User: The target is Cytochrome B from Acinetobacter populi: MMKKAFFTGIMVFNALMISNLSMAADLGEDMSILAKNYQAFNTAATTTDALQALAQMHTASLDAKQSTPMKLMDLPEDDPQIKAYQNAMDRLTTEIDEITDLVKAGKLEDAKQQGKVIEQMKSENHKLFK

The starting antibody Fv, numbered sequentially along each chain, is: VH: QVQLVQSGAEVKKPGSSVKVSCKASGYNSNDSLAHWVRQAPGQGLEWMGWILPKLDVTQYNEKFKGRVTITADKSTSTAYMELSSLRSEDTAVYYCARKDERIRYWGQGTTVTVSS VL: DIQMTQSPSSLSASVGDRVTITCKASQNIYSVLAWYQQKPGKAPKSLISSASSLQSGVPSRFSGSGSGTDFTLTISSLQPEDFATYFCQQYFSPPSTFGQGTKVEIK

Predicted structure:
Amino acid sequence: MMKKAFFTGIMVFNALMISNLSMAADLGEDMSILAKNYQAFNTAATTTDALQALAQMHTASLDAKQSTPMKLMDLPEDDPQIKAYQNAMDRLTTEIDEITDLVKAGKLEDAKQQGKVIEQMKSENHKLFK
Amino acid sequence: QVQLVQSGAEVKKPGSSVKVSCKASGYNSNDSLAHWVRQAPGQGLEWMGWILPKLDVTQYNEKFKGRVTITADKSTSTAYMELSSLRSEDTAVYYCARKDERIRYWGQGTTVTVSS
Amino acid sequence: DIQMTQSPSSLSASVGDRVTITCKASQNIYSVLAWYQQKPGKAPKSLISSASSLQSGVPSRFSGSGSGTDFTLTISSLQPEDFATYFCQQYFSPPSTFGQGTKVEIK
Repeated sequence: MMKKAFFTGIMVFNALMISNLSMAADLGEDMSILAKNYQAFNTAATTTDALQALAQMHTASLDAKQSTPMKLMDLPEDDPQIKAYQNAMDRLTTEIDEITDLVKAGKLEDAKQQGKVIEQMKSENHKLFK
Repeated sequence: QVQLVQSGAEVKKPGSSVKVSCKASGYNSNDSLAHWVRQAPGQGLEWMGWILPKLDVTQYNEKFKGRVTITADKSTSTAYMELSSLRSEDTAVYYCARKDERIRYWGQGTTVTVSS
Repeated sequence: DIQMTQSPSSLSASVGDRVTITCKASQNIYSVLAWYQQKPGKAPKSLISSASSLQSGVPSRFSGSGSGTDFTLTISSLQPEDFATYFCQQYFSPPSTFGQGTKVEIK
């Protein structure tokens, strides 16, 4: 009875660890998409290229909100650190959409200037959640 | 559960246009990319473009630029692909696909046959 | 445009075999590569993104590896439901492009 229960517990634990690792990999992909497209946005020569990069950042930031950073994986969903992470992703999405509005208004250089705030958000999020 | 349901098969004459629809359910489709990908009989997959409905932003494969138009109706969660000036080589199965630059969900496909 | 070349074009294998499919990009795509499975008459199914990130619900016998220009899809122990055609896709630079496919047939 006990040996079988211990073995079963180990197998369940390994399955849960695999699931958590998969969720962390999904967030890693979202962050890679954000980084790639932030660089494409900053180097964009046309409003079309800038908008395409911002669109990718929009979708990735929303997906990232649905993920959990590895550092926070063991916390309950209502933990203040989980809420802070989700709020940080919400602020990022809002900023991306405001920059998108600037580009649509033909203000590409203003958009790039405002986009420097995203670099600050990245640095702050690294400190808090990585 | 995410579902992408496409409009039915079409038979078209050369020189005409076709408009294929893709209705999404089970998630926030307006905040994700809707890709269009086609597959000619016995052939591989060919990316045509995408739209992000929330922002009304598109990207097209230059091969199809001037002939393909991708649109969306946010109120019905439906994306559309219209291909004009059809040729016999446009005979293919047309797929809608989502979510972001990574494709995770596929529609069932819409067969478009272009014949004289 | 970035060309994606798969090898082999087809292969025959038995249930339980280890299967390896390769995909070569004409230029550096880093790890910005996906793998798909397609059965006859069906839409493709997404297996892997970012070269090695397994999609939710995909069995752990599937794995991907590689970076730069050379990529590999491995099926560690082939199952009856794995007989299909497999495609790689680069999504690093538009237009996004797919390999020509590898058909895995029952021996």

All structures and binding changes here are computed, not measured.

What does VH V57Y + VL S50V + VL Y91D do?

Advisor: VH V57 rests against target L51, Q52 and A55, while VL S50 hydrogen-bonds to target E29 and the VL Y91 backbone to K36. Predicted binding is greatly reduced. No reliable pose emerges, and no single mutation can be blamed.

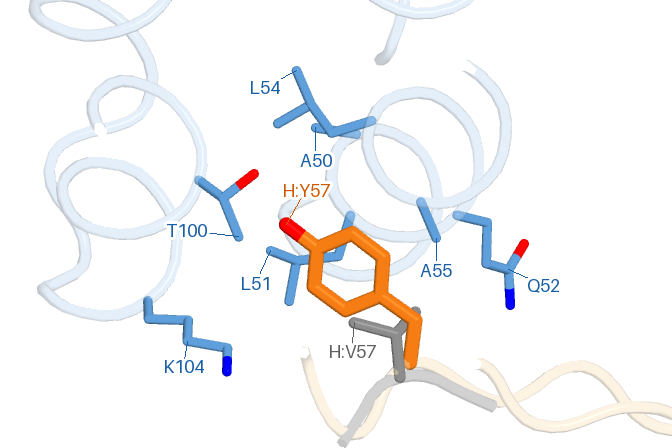
VH V57Y overlaid on the reference pose near target L51, Q52 and A55, with the old side chain gray, the new orange and the target blue. Only one of the repeated predictions is pictured each time, with dashes for its possible hydrogen bonds; only those that persist from model to model count as bonds in the text.

User: What about VH L52I?

Advisor: The leucine lies against target A55, H58 and T59. The mutation is predicted to weaken binding. Isoleucine only grazes those residues, suggesting that branching nearer the backbone fits this helix less well.

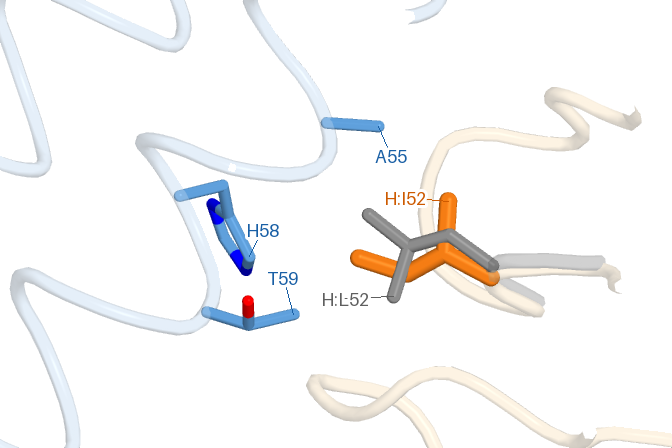
VH L52I beside target A55, H58 and T59.

User: And VH W50S?

Advisor: The tryptophan covers target Q52 and A55. This mutant is favored by the calculation and becomes the reference. Serine makes no lasting contact, but VH R102 gains hydrogen bonds to target S67 and the D63 backbone, so the benefit may be indirect.

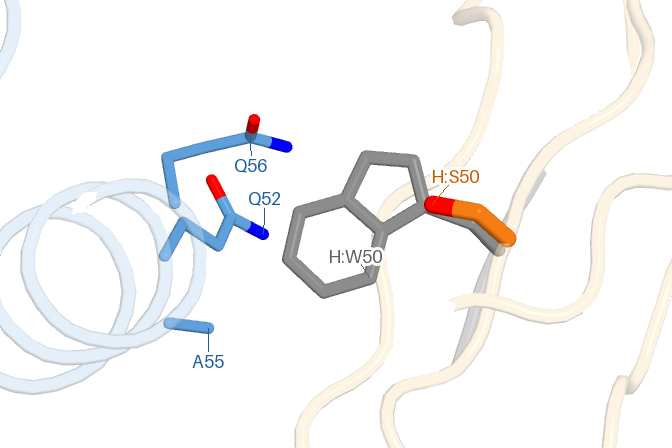
VH W50S near target Q52, A55 and Q56.

User: How does VH T58A fare?

Advisor: The threonine's backbone hydrogen-bonds to target Q52. Predicted binding is essentially unchanged. Alanine keeps that bond, which probably explains the tolerance.

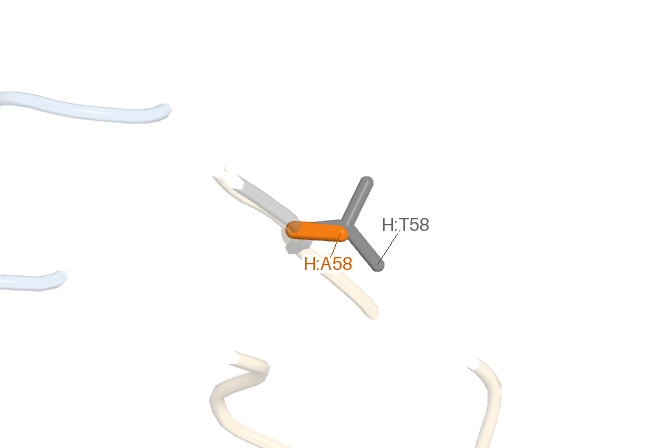
VH T58A, with no target residue close enough to draw.

User: And VH V57T?

Advisor: The valine contacts target L51, Q52 and A55. The swap is predicted to be harmful. Threonine keeps all three neighbors, so contacts alone don't explain it; burying a hydroxyl on this partly nonpolar patch may be costly.

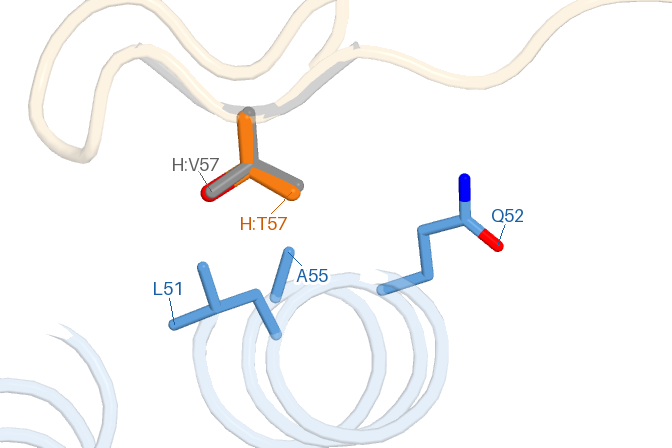
VH V57T against target L51, Q52 and A55.

User: What happens with VH R104N?

Advisor: In the reference, the arginine only brushes target E29. Replacing it is predicted to be harmless. Asparagine has no steady contact, while VH K99 gains a salt bridge to E29, perhaps compensating.

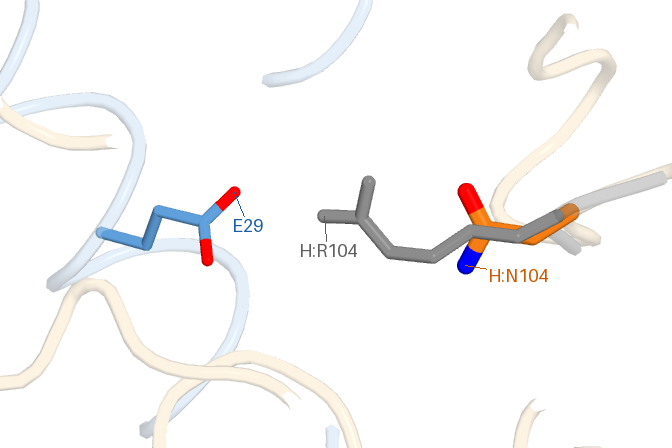
VH R104N near target E29.

User: And VH L52G + VH R102Y + VL L54F?

Advisor: VH L52 meets target A55, H58 and T59. VH R102 forms salt bridges with target D26 and D30, besides its bonds to D63 and S67, and VL L54 skims target S22. The calculation strongly disfavors this mutant. Its pose is uncertain; losing both leucine packing and arginine charge is a plausible cause.

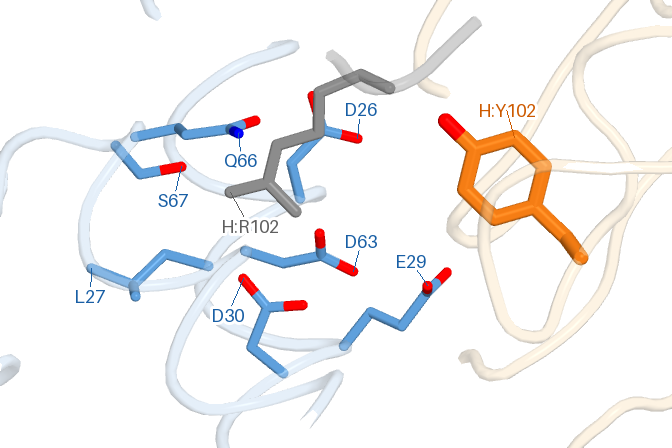
VH R102Y overlaid on the reference pose near target D26, D30, D63 and S67.

User: What about VL S49A?

Advisor: This framework serine scarcely reaches target D26. Predicted binding stays about the same. Alanine makes no stable contact, and there was apparently little to lose.

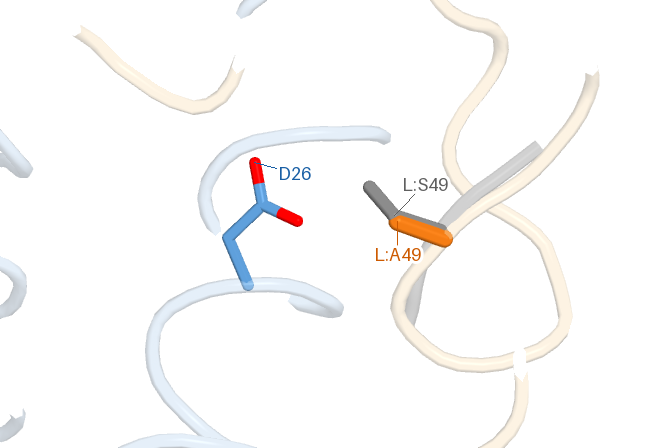
VL S49A near target D26.

User: How about VH R102L + VL L54P + VL S93E?

Advisor: VH R102 engages target D26, D30, D63 and S67, while VL L54 and S93 graze target S22 and K36, respectively. The combination is predicted to weaken binding. Leucine touches D26, D63 and Q66 without arginine's polar bonds, proline still grazes S22, and glutamate gains a salt bridge to K36. Losing a positive charge among acids may outweigh that gain.

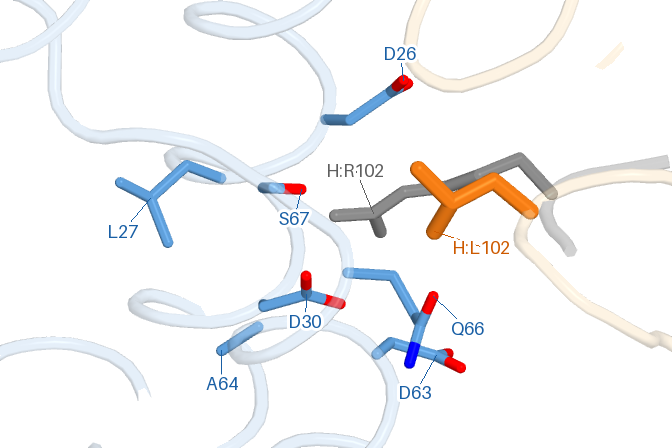
VH R102L among target D26, D30, D63 and Q66.

User: And VH S50W + VH L55Y + VL L33F?

Advisor: VH S50 and VL L33 have no steady target contact. VH L55 touches target A55, H58 and T100, with a backbone bond to K104. Predicted binding is improved, making this the reference.

Tyrosine keeps those contacts, adds packing against target L54 and D97, and hydrogen-bonds to H58, D97 and T100. The restored tryptophan covers target Q52, A55 and Q56, while phenylalanine just brushes E29. Tyrosine's ring and hydroxyl seem well suited to this mixed surface, but its contribution is not isolated.

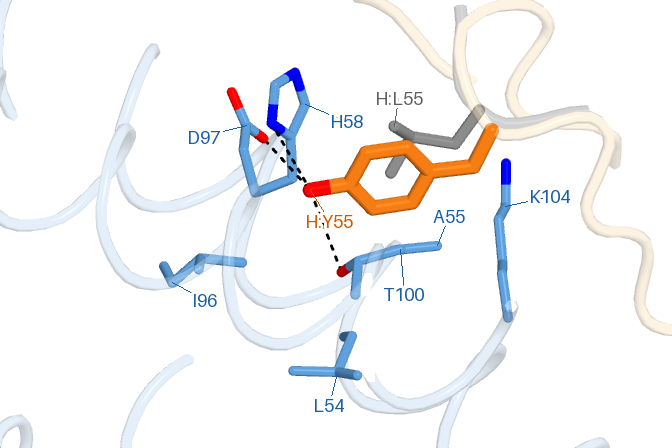
VH L55Y among target L54, H58, D97 and T100.

User: What does VH T58I + VL S50R + VL Y91R do?

Advisor: VH T58 has its backbone bond to target Q52. VL S50 hydrogen-bonds to target D26 and E29, and VL Y91 now to E29. The mutant is predicted to be very harmful. Isoleucine keeps its bond and VL R91 pairs with E29, but VL R50 loses the serine's contacts, and VH Y55 loses some too. Positive charge apparently cannot replace a close fit.

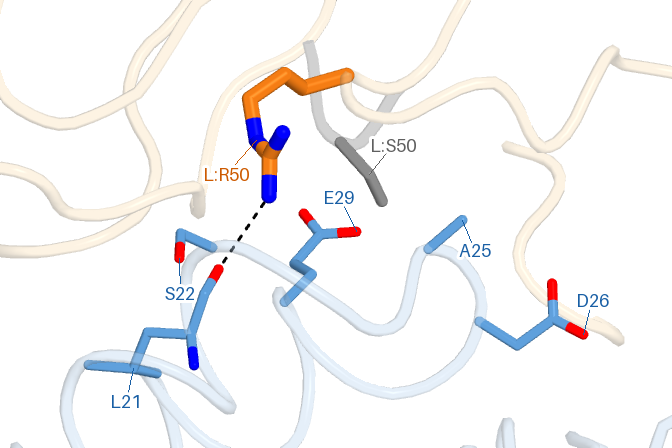
VL S50R near target A25, D26 and E29.

User: And VL Y91N alone?

Advisor: The tyrosine leans on target E29 and hydrogen-bonds to it. The calculation shows no clear preference. Asparagine loses both interactions, while VL S49 gains a bond to target D26, so the ring appears dispensable.

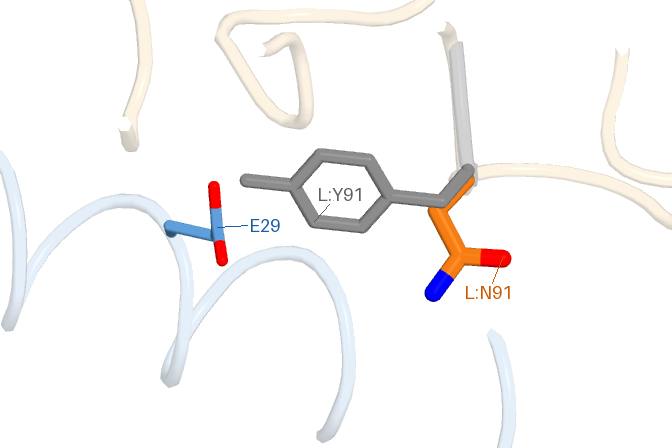
VL Y91N beside target E29.

User: What about VH Y55V + VH Q59Y + VL S53Y?

Advisor: VH Y55 hydrogen-bonds to target H58, D97 and T100, VH Q59 to target Q52, and VL S53 to target D26. Predicted binding is sharply reduced. The pose shifts and all these bonds disappear. Valine retains only the backbone bond to target K104, VH Y59 rests on Q52, and VL Y53 on A25 and E29. The lost polar bonds probably matter, though the blame can't be apportioned.

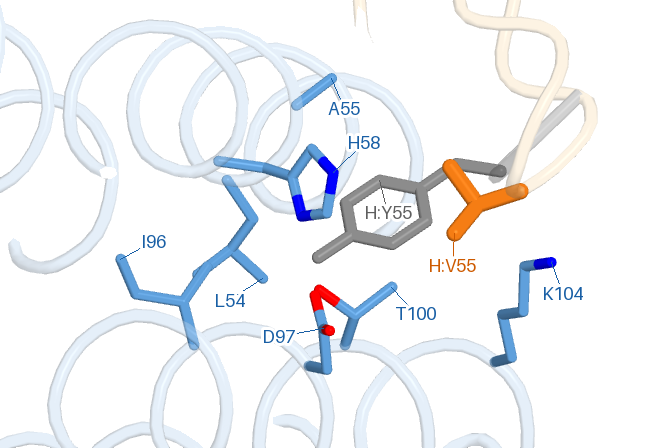
VH Y55V near target H58, D97, T100 and K104.

User: And VH D31R + VL S50F + VL S52N?

Advisor: VH D31 bonds to target H58 and touches L62, VL S50 bonds to target D26 and E29, and VL S52 skims target S22 and A25. This set is disfavored by the calculation. Arginine keeps only L62, phenylalanine lies against target G28, E29 and S32, and asparagine grazes A25. The new packing seems not to repay the lost hydrogen bonds.

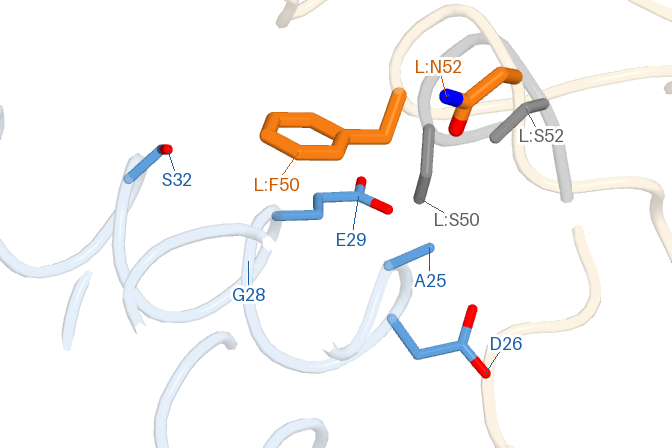
VL S50F + VL S52N near target A25, D26, E29 and S32.

User: How does VL V32R fare?

Advisor: The valine sits against target E29 and I33. The mutation is predicted to weaken binding greatly. Arginine hydrogen-bonds to target S32 but gives up valine's contacts and approaches target K36, so lost packing and charge repulsion are likely reasons.

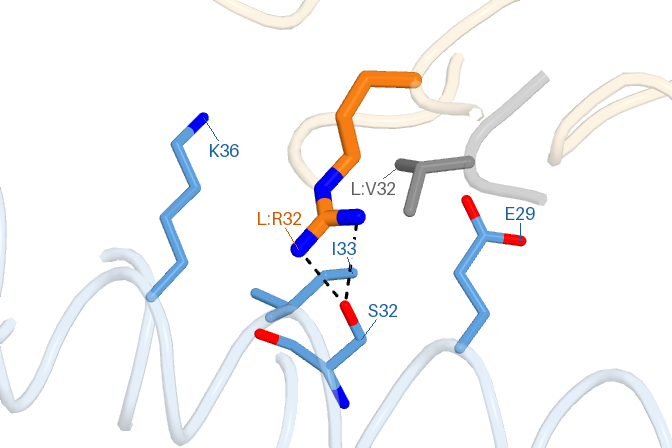
VL V32R among target E29, S32, I33 and K36.

User: And VH S32H?

Advisor: The serine hardly touches target T59. The change is predicted to be neutral. Histidine only skims T59 and D63, probably too peripherally to matter.

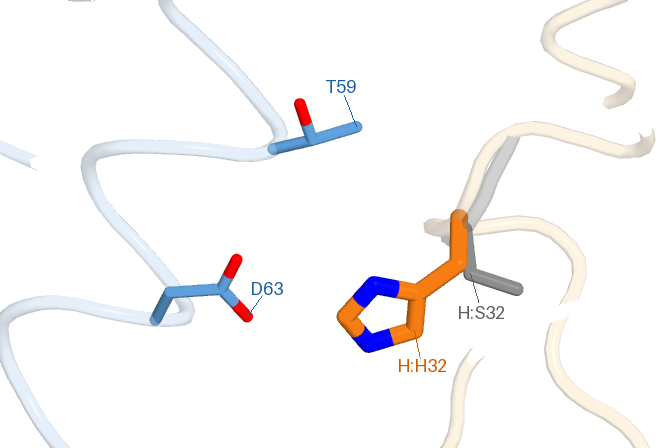
VH S32H near target T59 and D63.

User: Which design comes out best, and what does this target want?

Advisor: The best carries VH L55Y + VL L33F, with VH W50 restored: VH: QVQLVQSGAEVKKPGSSVKVSCKASGYNSNDSLAHWVRQAPGQGLEWMGWILPKYDVTQYNEKFKGRVTITADKSTSTAYMELSSLRSEDTAVYYCARKDERIRYWGQGTTVTVSS VL: DIQMTQSPSSLSASVGDRVTITCKASQNIYSVFAWYQQKPGKAPKSLISSASSLQSGVPSRFSGSGSGTDFTLTISSLQPEDFATYFCQQYFSPPSTFGQGTKVEIK

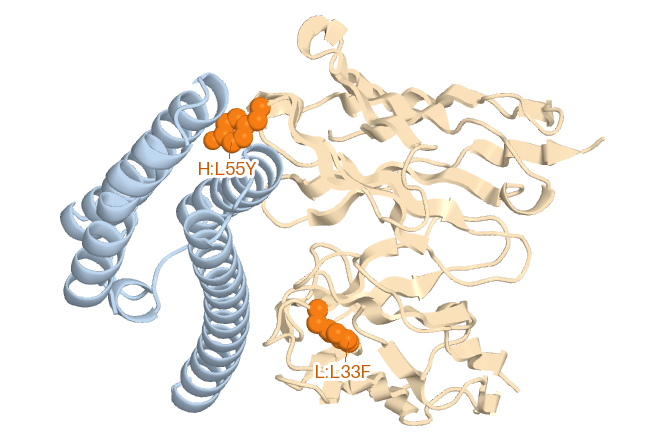
The whole final complex, target pale blue and binder pale orange, with VH L55Y and VL L33F as orange spheres.

Its predicted binding is much improved over the start, and its interface is modelled confidently.

The predictions favor nonpolar packing along the target helix from L51 to T59, with leucine at VH 52 and valine at VH 57. The best design adds tyrosine at VH 55 to reach target H58, D97 and T100, and keeps hydrogen bonds from VH D31 and Q59. VH 50 is less settled: serine is favored as a single change, yet tryptophan returns in the best combination.

The target's acidic D26, E29, D30 and D63 are met by positive VH K99 and R102 and by small hydroxyl side chains at VL 50 and 53, with compact VL V32 alongside.

The predictions argue against isoleucine at VH 52, threonine at VH 57 and especially arginine at VL 32. Replacing VH R102, shrinking VH Y55 or enlarging VL S50 also looks unfavorable, though that evidence comes only from combined mutations.